User: The target is a thioredoxin family protein from a Candidatus Bathyarchaeota archaeon.

Target sequence: MTETIQTSSSVDKIEFKELRKTGNDLLARIVKDYGSVYVTSVTRDGCTGCEEQKPLYQELARKVGREHPGKTVFSNVHVHSEEGVYKESEEAKMVFHHVAYPTYMIHVKSRHGILEAYRAVYPKMEELERQITESYELADHYRKDTEKRLINSQ

Starting binder: MKKKKVEAEIEIYKDDGGKIREFELYLKDDDGNKRFTRFIGDPDPEEVLEMAEYQIKRFLELN

Co-folded model of the target and the binder:
């Protein structure tokens, strides 16, 4: 009998070159909705630390999805090297402003734009989890802020 | 009564027309707690102050 495990959260894989094709405001293509916490890793080819953390990040996404259903979106933006040319990596750095791989970021949407609550290179997953958990209040705050402003503008 | 020192540093990034496009907030206290927050968007200066105030309040409540 094949056992099927349905997780309530998984890591969405995003190729940076495909994200780039969507035009300007690339972070907004990931950070879509008020009230959710968005966790994004930026990785590259040939990154040993990225490969080491990949299963840990996936396990964290499953754990957080079980413990906090519907509140968190996990993504991985992957950057490819093309025949010894680092153009894609330089383009990704202009978007995410990371200095090393892997870099993890936590974002929430606000009515003024996108707030980055955390970033770290090669963090312990326990620390990333703690920062995610702390960010639910922040996401909720800006969702309520937007709802209040919308009501008052009517 | 005990004093607690909290340092806040705001870096504001403007476009060529002088419009704010990003700000970064660096917080630290004398207990070794630190927090970095970045905002990407187009807040006016009053909105920058409003967001910074909330982040400072949150920092104090968490630490």
């Amino acid at each position: 009998m094949t056992e099927t495990i349905q997780t309530s959260s998984s890591v969405d894989k995003i190729e940076f070159k495909e994200l780039r094709k969507t035009g300007n405001d690339l972070l907004a293509r990931i950070v879509k909705d008020y009230g959710s916490v968005y966790v994004t890793s930026v990785t590259r080819d040939g990154c040993t630390g990225c490969e080491e953390q990949k299963p840990l990040y996936q396990e964290l996404a499953r754990k957080v999805g079980r413990e906090h259903p519907g509140k968190t979106v996990f993504s991985n933006v992957h950057v490819h090297s093309e025949e010894g040319v680092y153009k894609e990596s330089e383009e990704a750095k202009m978007v995410f402003h990371h200095v090393a791989y892997p870099t993890y970021m936590i974002h929430v949407k606000s009515r003024h734009g996108i707030l980055e609550a955390y970033r770290a290179v090669y963090p312990k997953m326990e620390e990333l989890e703690r920062q995610i958990t702390e960010s639910y209040e922040l996401a909720d705050h800006y969702r309520k802020d937007t709802e209040k402003r919308l009501i008052n503008s009517q | 009564m005990k004093k607690k020192k909290v340092e806040a540093e705001i870096e504001i990034y403007k476009d060529d027309g002088g419009k704010i496009r990003e700000f970064e907030l660096y917080l630290k206290d004398d207990d070794g707690n630190k927090r970095f927050t970045r905002f990407i968007g187009d807040p006016d200066p009053e909105e920058v102050l409003e967001m910074a105030e909330y982040q400072i309040k949150r920092f104090l409540e968490l630490n």

Every structure and binding outcome here is a computed prediction, not a measurement.

In the first trial, should R to I at binder position 58 be avoided?

Expert: Yes, predicted binding drops sharply. In the binder's helix, R58 forms a salt bridge with target E137, hydrogen-bonds to the backbone of E134 and rests against L138. The variant has no reliable pose, perhaps because short, branched isoleucine supplies neither the reach nor the charge. The starting binder remains the template, the best design so far.

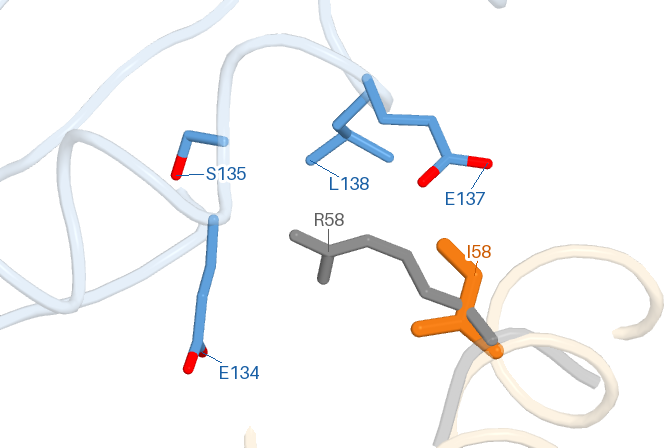
R to I at position 58 near target E134, E137 and L138, with the old side chain gray, the new one orange and target residues blue. Throughout, dashed lines are the polar contacts of just the one model drawn; the text follows the consensus of the predictions, so the two can differ.

User: Would D to E at position 42 disrupt binding?

Expert: No, predicted binding looks undisturbed. This loop residue hydrogen-bonds to target H112 backbone to backbone, which either side chain allows. The template keeps D42.

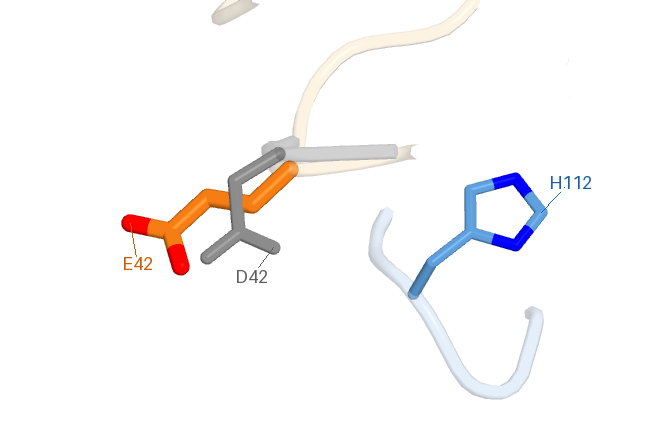
D to E at position 42, beside target H112.

User: True or false: Y to L at position 54 would boost affinity.

Expert: False; predicted affinity falls steeply. The helix residue Y54 lies against target L138 and H141 and hydrogen-bonds to E137. Leucine yields no dependable pose, plausibly because it lacks both the broad ring and the hydroxyl.

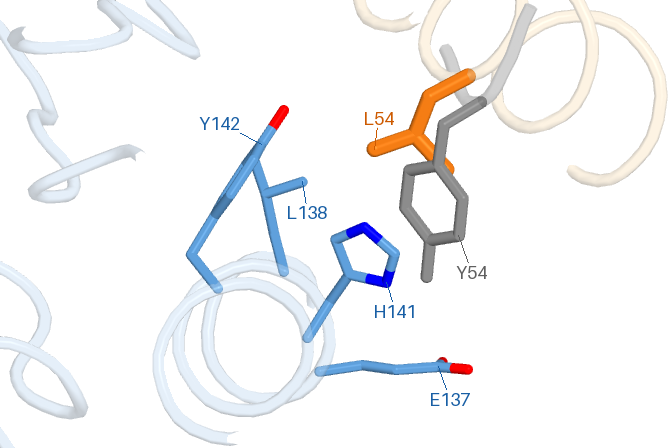
Y to L at position 54, near target E137, L138 and H141.

User: With R to Y at position 35, R to K at 38 and Q to E at 55, does the variant bind less well than the template?

Expert: Yes, much less well in the prediction. On the binder's third strand, R35 engages target Q131 and E134, and R38 engages H97 and E116. In the helix, Q55 hydrogen-bonds to target Y142. No credible pose emerges, and the loss cannot be assigned to one mutation.

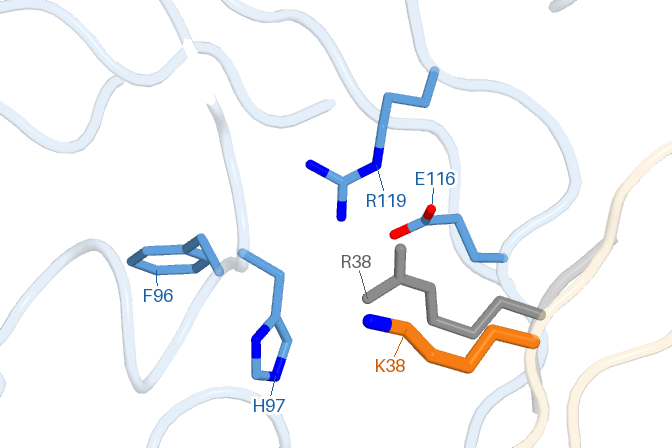
R to K at position 38, near target H97, E116 and R119.

User: Is binding better after I to Y at position 40, M to I at 51 and R to S at 58, or not?

Expert: Not better; it is predicted to be far worse. Binder I40 pairs with the backbone of target I114, and M51 nestles against H112 and Y142. The variant's placement is uncertain. Losing R58's contacts may contribute, but the other mutations could too.

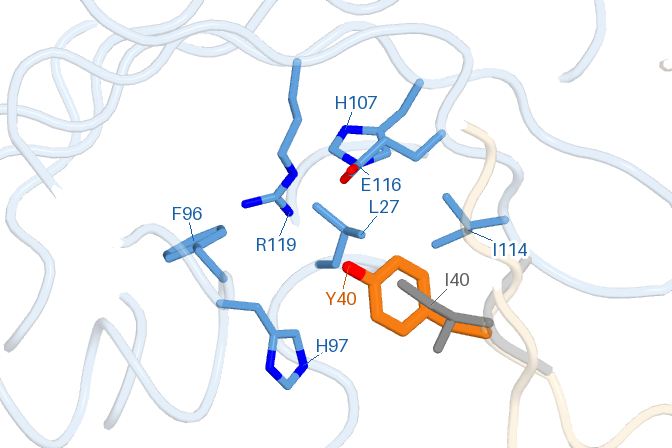
I to Y at position 40, near target H97, I114 and E116.

User: Would Y to F at position 54 bind better or worse than the template?

Expert: Worse, by the prediction. The ring still meets target L138 and H141, but the hydrogen bond to E137 goes, as does binder R58's salt bridge to it. The milder loss than with leucine suggests that the ring matters, while the hydroxyl helps engage E137.

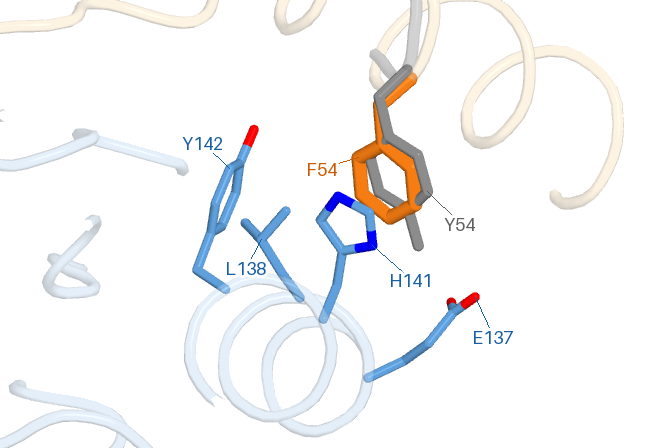
Y to F at position 54, near target E137, L138 and H141.

User: Should E to L at position 50 be avoided?

Expert: Not necessarily; it is predicted to be neutral. In the helix, E50 forms salt bridges with target R111 and R149 but sits near the acidic D145. Leucine only grazes R149, and binder E47 and M51 each lose a contact with H112. Relief from repulsion may offset these losses. The template keeps E50.

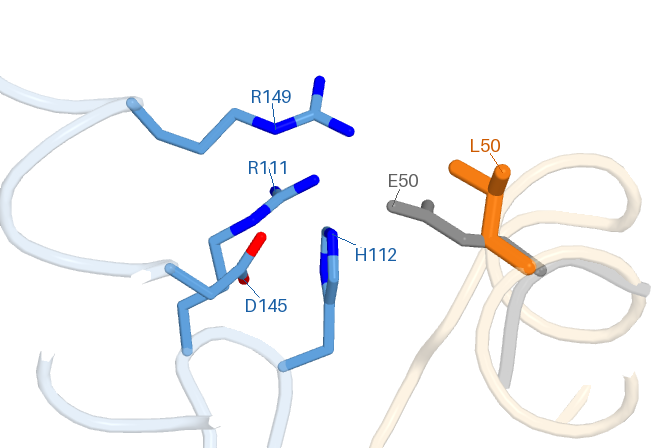
E to L at position 50, near target R111, D145 and R149.

User: Would F to G at position 39, I to V at 40 and Y to F at 54 disrupt binding?

Expert: Yes, modelled binding weakens. Glycine gives up most of F39's contact with target L115, V40 keeps the backbone pairing and leans on I114, and F54 holds only L138. The binder shifts, trading other contacts. Since F54 alone is unfavorable, the strand mutations' share is unclear.

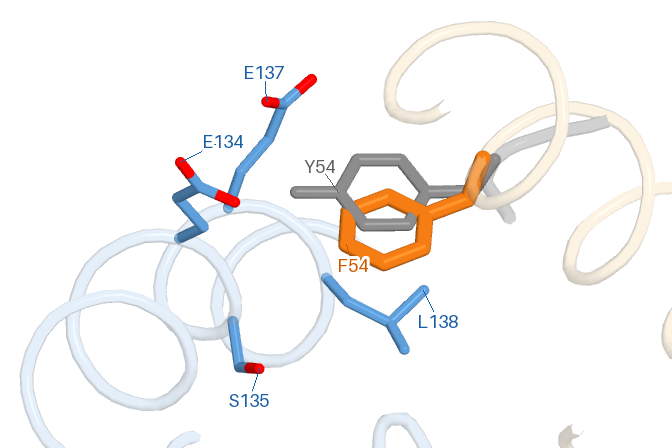
Y to F at position 54 near target E137 and L138, with the old binder overlaid on the new pose.

User: True or false: R to K at position 35, E to F at 47 and M to A at 51 would boost affinity.

Expert: False; computed affinity stays about level. K35 trades target Q131 and E134 for the backbone of A117. In the helix, F47 replaces polar bonds to R111 and H112 with packing against both and Y142, while A51 scarcely reaches Y142. Binder Y54 and Q55 lose their hydrogen bonds. Gains and losses may cancel, and the template stands.

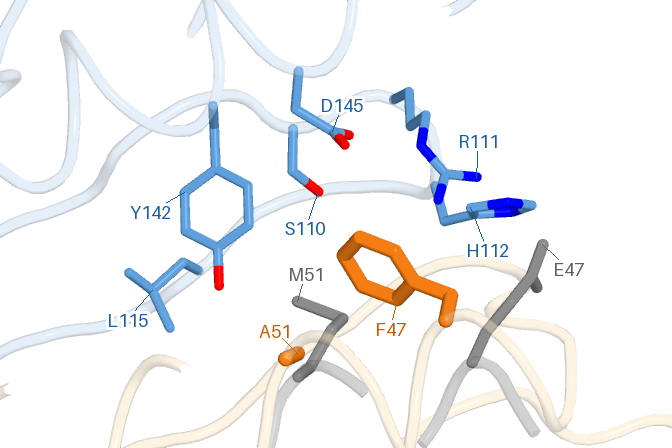
E to F at position 47 and M to A at 51, near target R111, H112 and Y142.

User: Does the variant with R to E at position 58 bind less well than the template?

Expert: Yes, predicted binding is far weaker, with no trustworthy pose. Glutamate would place a negative charge near target E134 and E137, probably turning attraction into repulsion.

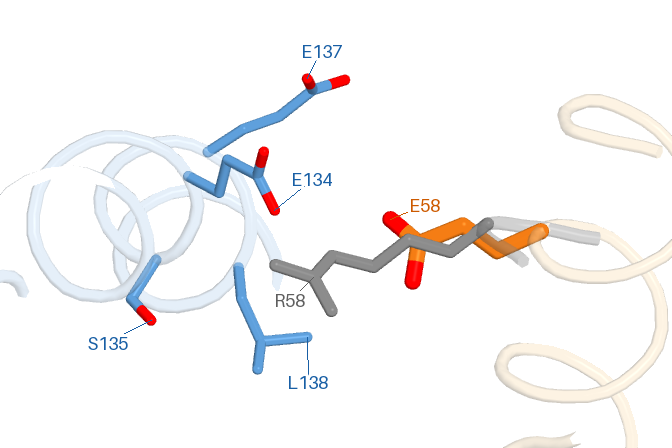
R to E at position 58, near target E134, E137 and L138.

User: Is binding better after E to Y at position 47, or not?

Expert: Better, the prediction says. Tyrosine gives up the salt bridge to target R111 and the hydrogen bond to H112, but lies against both and hydrogen-bonds to S110 and the R111 backbone. Binder M51 swaps H112 for L115. A ring with a polar tip seems to suit this target loop. This variant becomes the template.

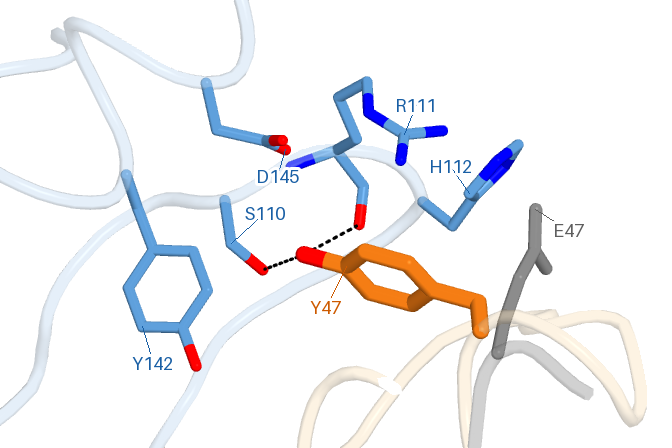
E to Y at position 47, near target S110, R111 and H112.

User: Would R to K at position 35, T to Y at 37 and I to E at 40 bind better or worse than the template?

Expert: Better, as modelled. K35 loses the salt bridge to target E134 but keeps Q131 and reaches the A117 backbone. Y37 extends threonine's contact with L115 to A117, and E40 adds a hydrogen bond to H97 while keeping its backbone pairing. The strand appears to grip more broadly, though no mutation is isolated. All three join the template.

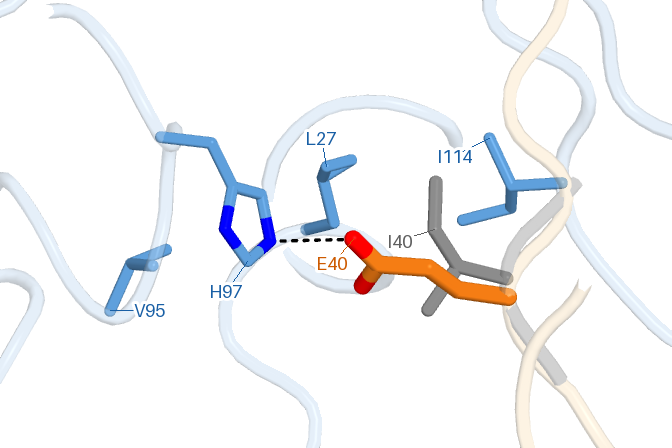
I to E at position 40, near target H97 and I114.

User: Should E to R at position 22, E to L at 40 and Q to E at 55 be avoided?

Expert: As a set, yes; predicted binding drops heavily. Position 22, on the second strand, only brushes target H97 either way, and E55 still bonds to Y142. L40 loses the hydrogen bond to H97, while binder R38 and F39 lose some packing. A loosened strand could be responsible, but the cause is not isolated.

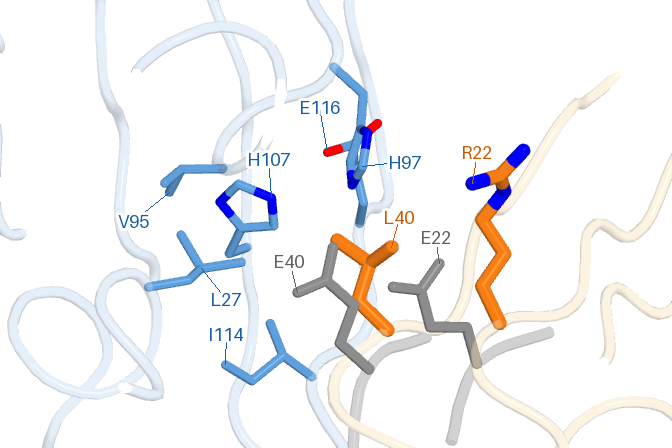
E to L at position 40 and E to R at 22, near target H97 and I114.

User: Would F to M at position 39 disrupt binding?

Expert: Yes, binding is expected to weaken. In this template, F39 covers target H112, G113, I114 and L115. Methionine holds only H112 and G113, and binder Y47 loses its hydrogen bonds. The rigid ring probably fills this surface better and supports its neighbor.

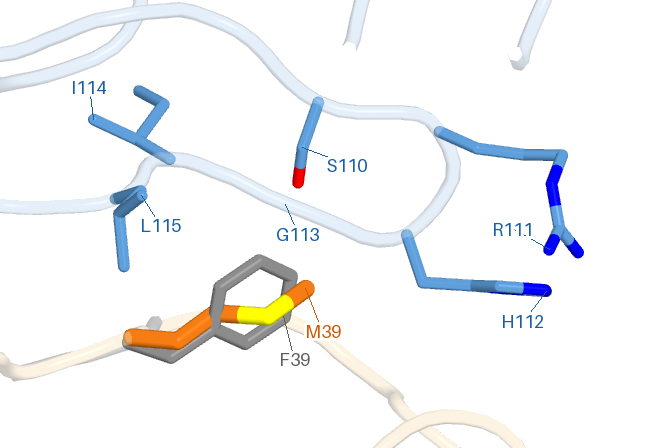
F to M at position 39, beside target H112 through L115.

User: True or false: D to N at position 42, P to Q at 43 and M to F at 51 would boost affinity.

Expert: False; predicted affinity falls a long way. In the loop, N42 loses the backbone bond to target H112, though Q43 gains a bond to that backbone. F51 meets L115 and Y142 as methionine does, but binder Y47 leaves S110 and R111 and bonds to Y142. Altered loop geometry or crowding by F51 might explain this.

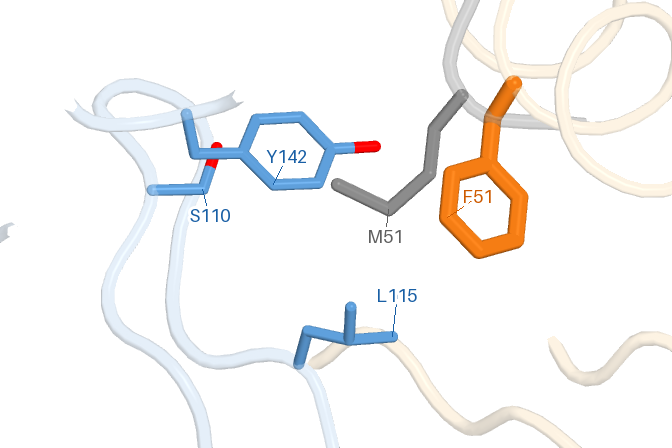
M to F at position 51, near target S110, L115 and Y142.

User: With D to P at position 44, R to F at 58 and E to R at 61, does the variant bind less well than the template?

Expert: No, it is predicted to bind better. Positions 44 and 61 previously have no lasting target contact; now P44 rests on target H112 and R61 forms a salt bridge with E137. F58 trades arginine's polar bonds for packing on E137 and L138, and binder Y54 loses its hydrogen bond. Position 58 may tolerate losing its charge because R61 supplies one a helical turn away. All three enter the template.

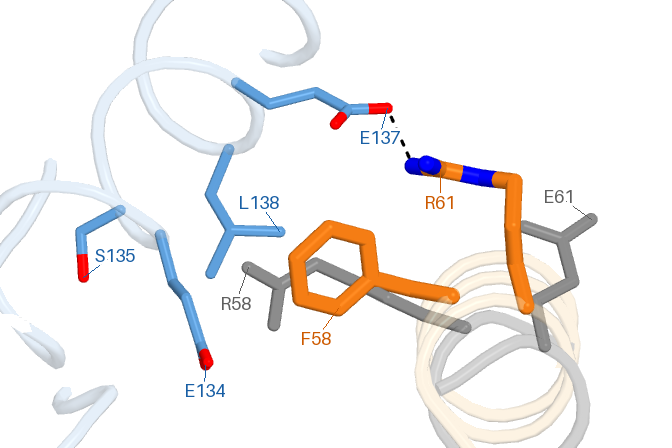
R to F at position 58 and E to R at 61, near target E137 and L138.

User: Is binding better after F to M at position 39, P to L at 43 and N to H at 63, or not?

Expert: Not better; the prediction is worse. M39 loses target H112, L43 presses on it more than proline does, and position 63 makes no steady contact either way. The loss fits methionine's earlier result, though the other mutations may contribute. The template stays.

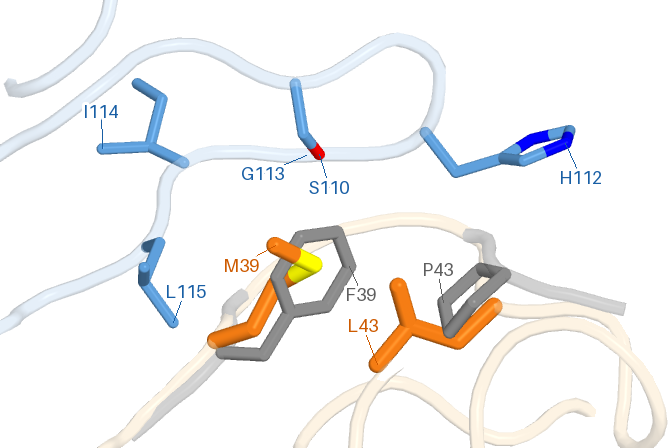
F to M at position 39 and P to L at 43, near target H112 through L115.

User: Which design is best overall, and what does this target want?

Expert: The template carrying K35, Y37, E40, P44, Y47, F58 and R61 is best, with a confidently modelled interface and far better predicted binding than the start.

Final binder: MKKKKVEAEIEIYKDDGGKIREFELYLKDDDGNKKFYRFEGDPPPEYVLEMAEYQIKFFLRLN

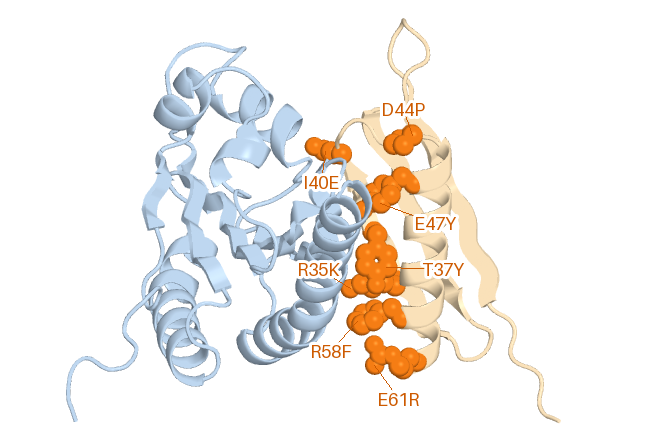
The final complex, with the target pale blue, the binder pale orange and side chains that differ from the start as orange spheres.

The predictions favor a binder strand and loop whose backbone pairs with target E116, I114 and H112 through positions 38, 40 and 42. Binder Y37 and F39 cover target L115, with the ring at 39 preferred over methionine. Polar side chains add to the grip: K35 to target Q131, R38 to E116 and E40 to H97.

On the binder's helix, they favor tyrosine at 47 against target S110 through H112, and Y54 and F58 over L138, with an arginine reaching E137. Binder M51 and Q55 meet target Y142. Residues adopted together are supported only as groups.

The predictions tolerate glutamate at binder position 42 and leucine at 50. They argue against removing the ring at 39 or 54, placing an acid at 58, or leaving target E137 without a positive partner.